# Reshaping a Minibinder for a Mycobacterial ANTAR Protein

The surface covered by the binder was mostly helical, a patch of hydrophobic side chains bordered by charged residues and a glycine-containing loop. It belonged to an ANTAR domain-containing protein from Mycobacteriaceae.

Target sequence: MTTPSRREDPSSRRMIDLATGMLMGLRGCSERDAFDDLVKAVHETGIGPAALATALVHLVGGERDGVPHQTEAALVWGHLLPARVASAAVAE

The starting minibinder, 86 residues long: MHEEIRRLAELFRRPRLRRRIRRIFAEEGLEDVLRKIGDPEYFRLVLALLFRVAGDEELANAAYDYQPDEESRRLLREVLREVLGA

Predicted starting complex, target first:
């Protein structure tokens, strides 16, 4: 019944790390600036950091639906996405 | 940084600030947040967020580079228990 602890145990940390890396690529900014971007987004949306990071990760990955806070993540960061990904995330 | 963390408990007795933090962590809940701040990255994120909500941009920026220690983890847990607790 024991699962390897290093895989998904700190899922919040994994999602936050992924989101930070994605923001670095999308904005062309430092890790510190990306981290700050995430913190500011949490403050602005009122959505917890793990949940918001997860929503960003799925948004960048092209997920259409099925994740919490997808609309809010799109409002915060949709303008950074390549047009084809942004169009897929925002339904007509 | 220890002294600045201690001040957060007092600042977040203010209802507007307290309600904002409680809303931000409503989905995760107190116990999950307390467990997660054992991870230094999550610690720094929560600390930066608290200072930003309190309106202290300089301390929020300083939190990004802060290396937590046993005392700071104890202090932040106390703040979180007061702010997110019943």
């Amino acid at each position: 019944m024991t699962t390897p602890s290093r895989r998904e145990d700190p899922s919040s940390r994994r999602m936050i790390d992924l989101a930070t890396g994605m923001l670095m690529g999308l904005r062309g900014c430092s890790e510190r600036d990306a981290f700050d971007d995430l913190v500011k987004a949490v403050h602005e949306t009122g959505i917890g950091p793990a949940a918001l990071a997860t929503a960003l990760v799925h948004l960048v990955g092209g997920e259409r639906d099925g994740v919490p806070h997808q609309t809010e993540a799109a409002l915060v960061w949709g303008h950074l996405l390549p047009a084809r990904v942004a169009s897929a995330a925002v339904a007509e | 940084m220890h002294e600045e963390i201690r001040r957060l408990a007092e600042l977040f007795r203010r209802p507007r600030l307290r309600r904002r933090i409680r809303r931000i962590f409503a989905e995760e809940g107190l116990e999950d947040v307390l467990r997660k701040i054992g991870d230094p990255e999550y610690f720094r994120l929560v600390l930066a967020l608290l200072f930003r909500v309190a309106g202290d941009e300089e301390l929020a920026n300083a939190a990004y580079d802060y290396q937590p220690d046993e005392e700071s983890r104890r202090l932040l847990r106390e703040v979180l228990r007061e702010v997110l607790g019943a």

However believable they seem, the structures and binding effects here were all computed, and none was measured. Each design changed the best binder so far, the baseline, and was compared with it.

## 1. E27R

Predicted affinity decreased with E27R, in the binder's helix 2. Glutamate and arginine both hydrogen-bonded to target H69, so the contacts left the cost of this charge reversal unexplained.

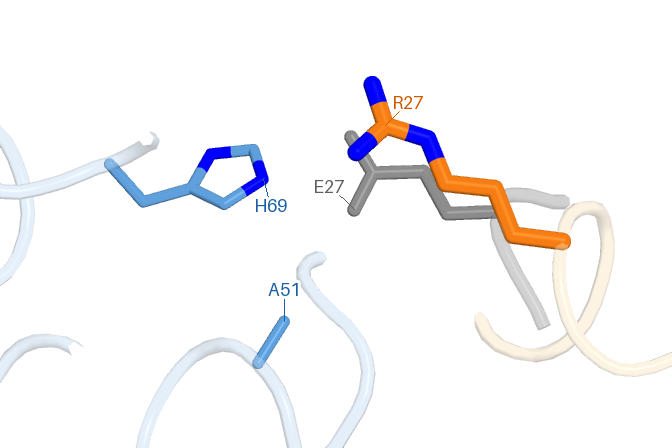
E27R beside target A51 and H69, with the old side chain gray, the new one orange and target residues blue. The close-ups each come from a single predicted structure, whose polar contacts are dashed; some don't hold up in repeat predictions, and the text doesn't count them.

## 2. E27S and D39K

Together, E27S and D39K scored far below the baseline. Binder D39, in a loop, had formed a salt bridge with target R13, which lysine would probably repel, and serine may have been too short to reach target H69. The complex could not be modelled reliably, so both ideas remained conjecture.

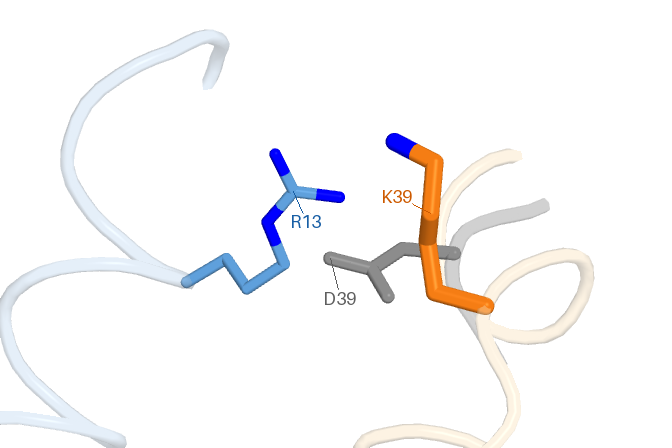
D39K shown with target R13.

## 3. I24L and R44W

I24L in helix 2, with R44W in helix 4, was predicted to diminish binding. Isoleucine had rested against target V42 and G46, its backbone hydrogen-bonded to that of target G48. Leucine kept only G46, and binder F25, A48 and V53 also lost contacts. Position 44 merely grazed target F35 either way, hinting that the altered shape at 24 mattered more.

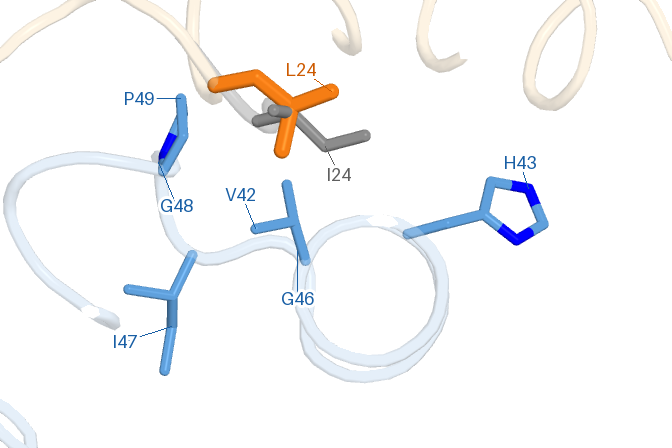
I24L among target V42, H43 and G46 through P49.

## 4. E27M and D39Q

Predicted affinity fell steeply with E27M and D39Q. No dependable binding arrangement emerged. The changes removed the acids that had engaged target H69 and R13 without adding positive charge, suggesting that losing those partners could be costly even without repulsion.

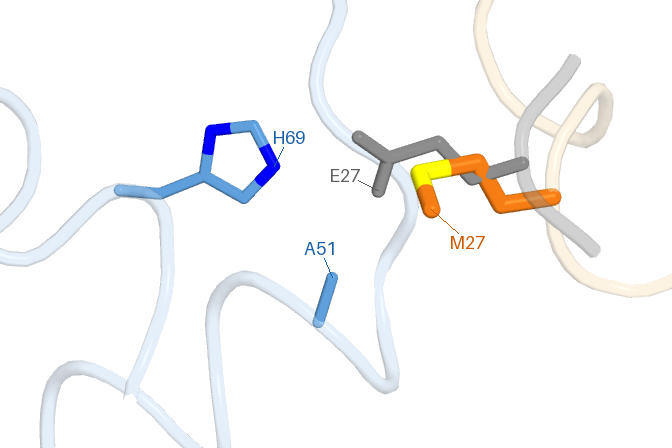
E27M near target A51 and H69.

## 5. F25V and A62D

The design carrying F25V and A62D scored below the baseline. In helix 2, the phenylalanine ring had lain against target P49, which the smaller valine no longer held. Binder E28 picked up P49 and a hydrogen bond to the backbone of target A50, apparently without compensating. The new aspartate in helix 5 only brushed target R32.

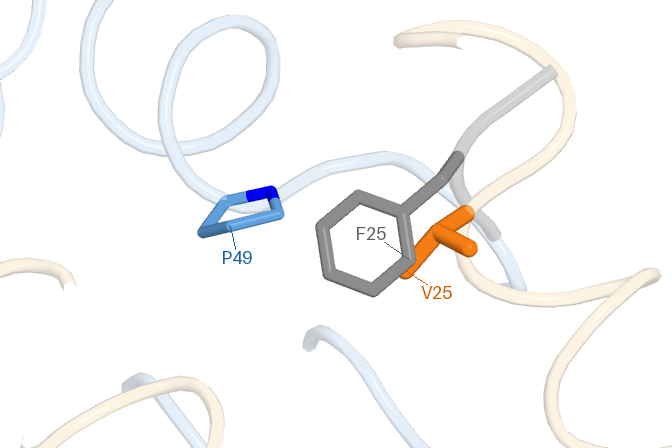
F25V next to target P49.

## 6. K36T

K36T, in helix 3, left predicted affinity essentially unchanged, and the baseline stayed. Lysine had touched and hydrogen-bonded to target S12, whereas threonine just skimmed target R13. Either that bond contributed little, or a new contact between binder Y64 and target V39 offset its loss.

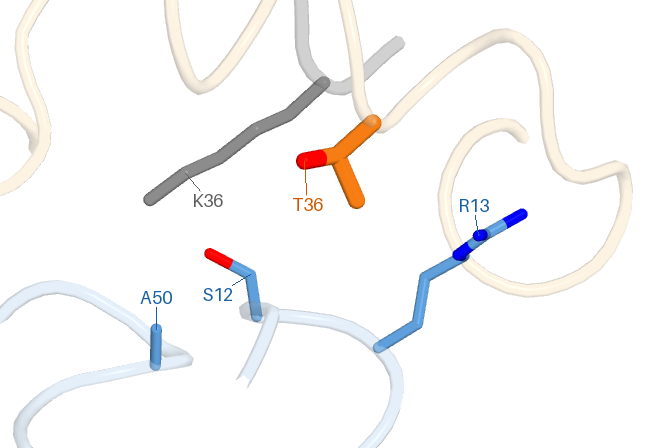
K36T with target S12, R13 and A50.

## 7. L49F, Y64R and D65S

L49F, Y64R and D65S were predicted to diminish binding greatly. Binder L49 had nestled among target V39, V42 and H43, while in helix 5, Y64 had covered target R32 and F35, and D65 had paired with that arginine. Crowding and charge repulsion were plausible causes, but there was no trustworthy model of the complex to check.

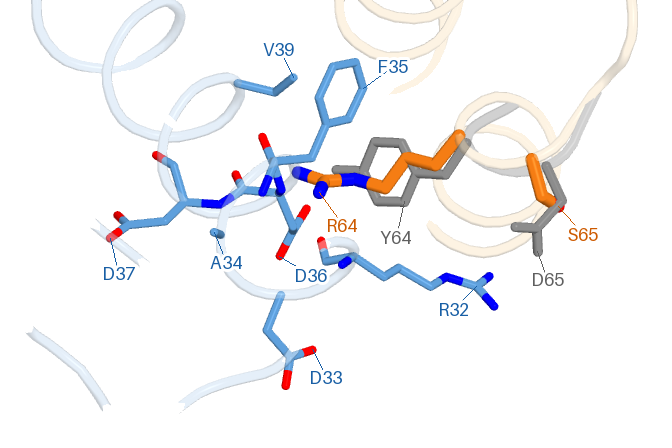
Y64R and D65S overlaid on the earlier design's pose, near target R32, F35 and D36.

## 8. E27Q, V53H and D65F

A large decrease in predicted affinity followed E27Q, V53H and D65F. The original residues had supplied a hydrogen bond to target H69, packing against target H43 and a salt bridge to target R32, respectively. With the binder's placement now uncertain, no single change could be blamed.

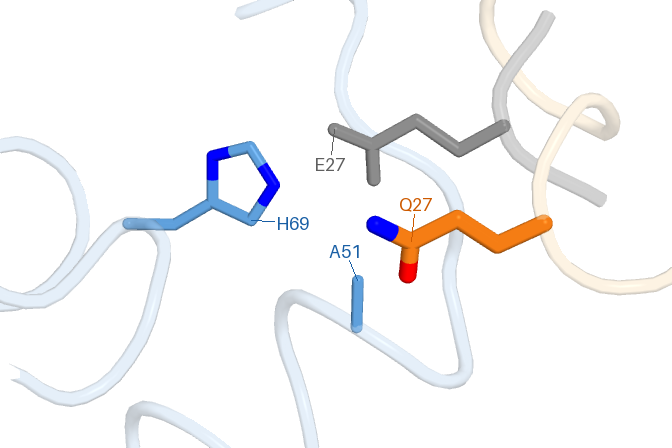
E27Q alongside target A51 and H69.

## 9. E28L and Y64L

E28L with Y64L scored far below the baseline. Binder E28 had sat at the fringe of target G48, P49 and A50, and binder Y64 against target R32 and F35. The double change yielded no convincing complex, leaving open which leucine was poorly tolerated, or whether the combination was.

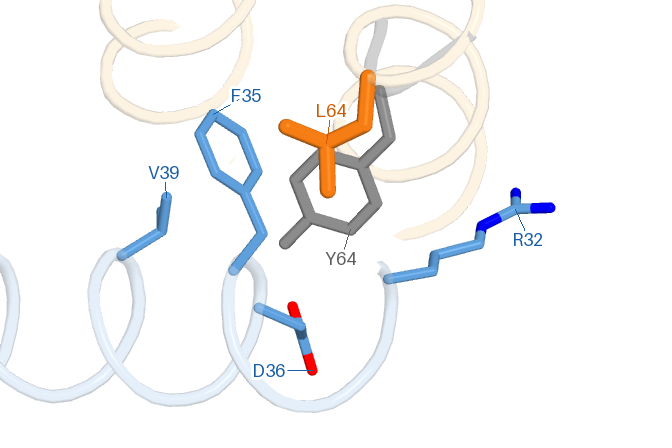
Y64L superimposed on the earlier design's pose, with target R32, F35, D36 and V39.

## 10. F25I and R52Y

With F25I and R52Y, predicted affinity decreased sharply. Isoleucine, like valine before it, lost target P49, and binder I24 slipped off target V42. In helix 4, tyrosine met target V39 but gave up arginine's salt bridge to target D36. Losing both a ring contact and a charge pair probably outweighed a new hydrogen bond from binder E28 to the target's A50 backbone.

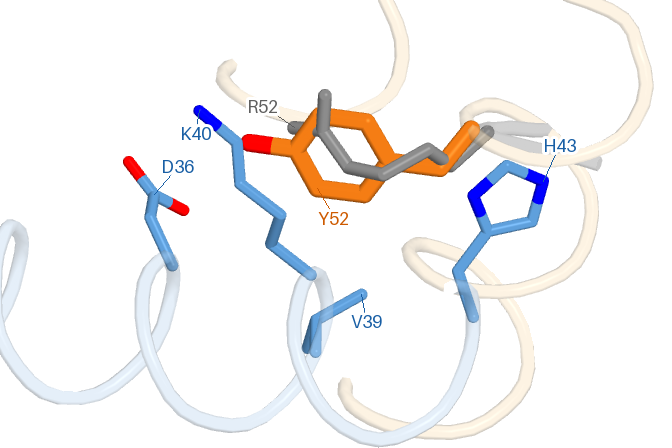
R52Y facing target D36, V39, K40 and H43.

## 11. I24T and R52Y

Pairing I24T with R52Y was predicted to diminish binding. The smaller, more polar threonine preserved the backbone hydrogen bond to target G48 but lost the packing against target V42 and G46. Tyrosine now leaned on target K40 and H43. It removed a positive charge from beside K40, but again sacrificed the salt bridge to target D36, possibly a poor trade.

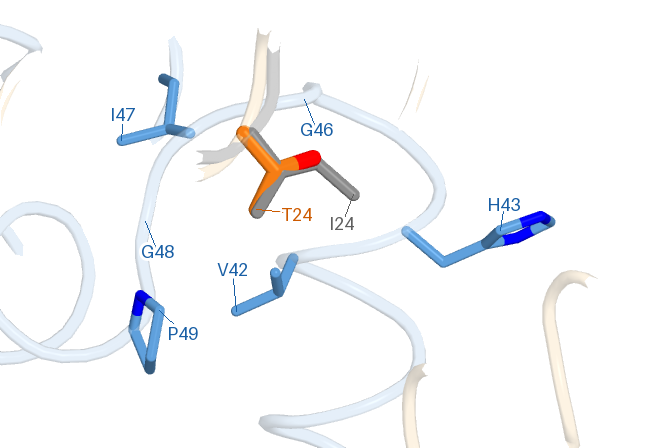
I24T amid target V42, H43 and G46 through P49.

## 12. D65Y

D65Y, in helix 5, was predicted to boost binding greatly, and became the baseline. Aspartate's salt bridge to target R32 gave way to tyrosine lying against that residue, and aromatic rings generally suit arginine's flat charged group. Binder N61 also gained a hydrogen bond to R32, and binder R52 reached target V39, so the benefit may have been spread across the interface.

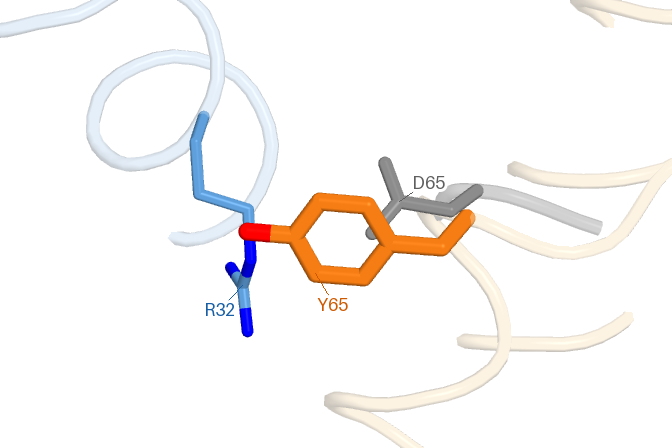
D65Y beside target R32.

## 13. L17P, E41V and Y64L

Predicted affinity increased with L17P, E41V and Y64L, and all three were carried forward. In helix 4, valine kept glutamate's contact with target R13 and added target F35. It also removed an acid that, in the starting design, had sat near target D17 and E31. Leucine at 64 retained target R32 and F35 and added D36, while position 17 made no lasting contact before or after.

Binder R44 settled against target F35 too, although binder A48, R52 and V53 lost some packing. Different coverage of F35 and less repulsion were plausible explanations, but no change was isolated. Y64L had fared poorly alongside E28L, so its context evidently mattered.

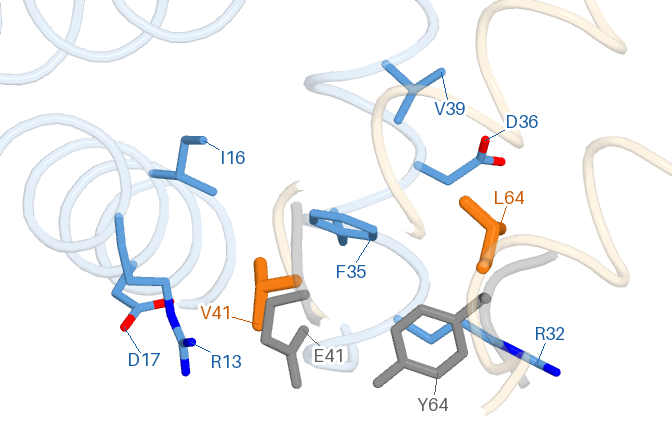
Y64L and E41V with target residues including R13, D17, R32, F35 and D36.

## 14. L30A and Y65D

L30A with Y65D scored above the baseline and replaced it. Aspartate exchanged tyrosine's packing for the original salt bridge to target R32, and binder N61 gained hydrogen bonds to the same arginine. Position 30, in helix 3, had no stable target contact as either residue.

Since the opposite change at 65 had helped earlier, the contacts did not fully explain this result. The neighboring leucine at 64 may have shifted the preference, or alanine may have acted through the binder's fold.

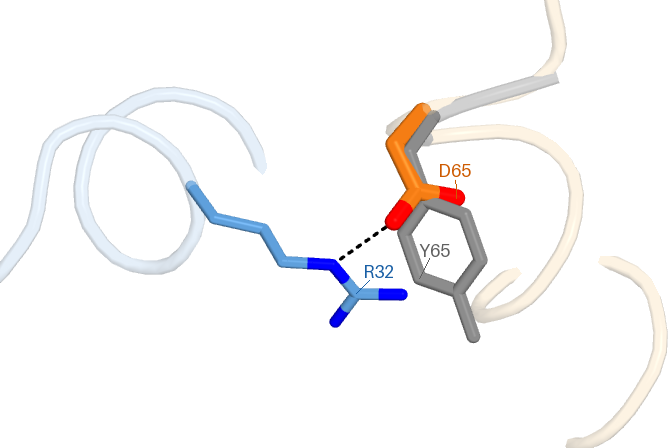
Y65D next to target R32.

## 15. D39N and L45V

D39N and L45V brought a large drop in predicted affinity. Asparagine still touched target R13 but could not form the salt bridge. In helix 4, leucine had spanned target I16, F35, V39 and P49, whereas the shorter valine reached only V39 and P49. Binder N61 also lost a hydrogen bond to target R32. Though conservative on paper, these changes probably removed useful charge and reach.

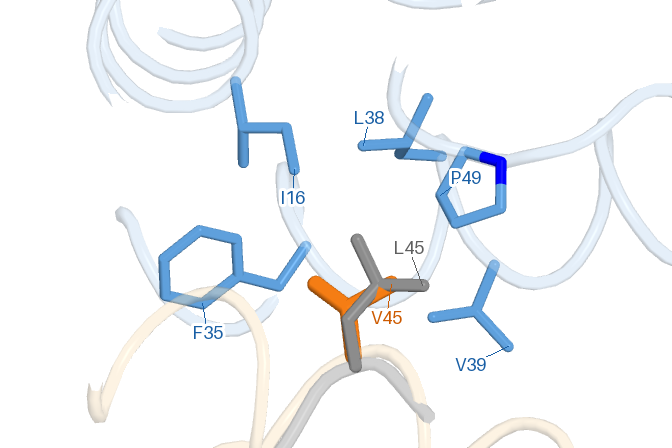
L45V surrounded by target I16, F35, L38, V39 and P49.

## 16. F25W and E27W

F25W and E27W were predicted to diminish binding severely. The replaced residues had engaged target P49 and H69, respectively. Two bulky tryptophans may have crowded helix 2 away from the target, though the modelled placement was too uncertain to tell.

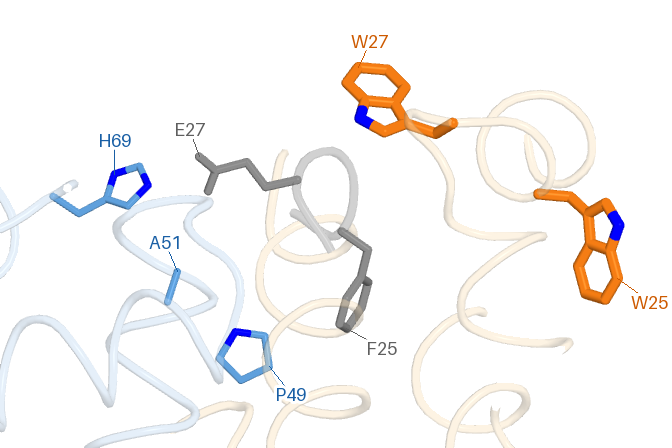
E27W and F25W laid over the earlier design's pose, near target P49, A51 and H69.

## What this target wanted from a binder

Design 14 was the best overall, scoring far above the start with a confidently predicted interface. It carried L17P, L30A, E41V and Y64L, with position 65 back at aspartate.

Final sequence: MHEEIRRLAELFRRPRPRRRIRRIFAEEGAEDVLRKIGDPVYFRLVLALLFRVAGDEELANAALDYQPDEESRRLLREVLREVLGA

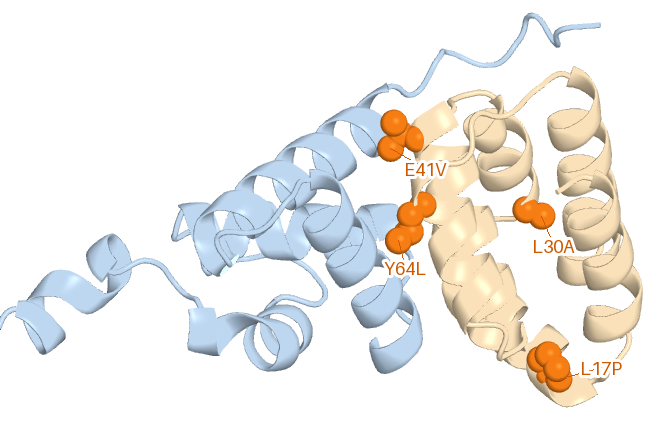
The whole final complex, with the target pale blue, the binder pale orange and side chains differing from the start as orange spheres.

The predictions favored a hydrophobic center on binder helix 4, with L45 reaching target I16, F35, V39 and P49, and L49 against target V42 and H43. Binder V41 and L64 added aliphatic cover around target F35. On binder helix 2, they favored isoleucine at 24 beside the target's glycine loop, phenylalanine at 25 against target P49, and glutamate at 27 by target H69.

Around that center, the predictions favored complementary charges: binder D39 opposite target R13, and binder R52 opposite target D36. Target R32 accepted tyrosine or aspartate at binder position 65, depending on context, and binder K36 appeared replaceable.

They disfavored arginine at binder position 27, as well as designs that removed the charge at 39 or 52, shortened 45, enlarged 49, or reshaped 24 or 25. Only E27R among these was tested alone, so the other cautions remained inferences from combined changes.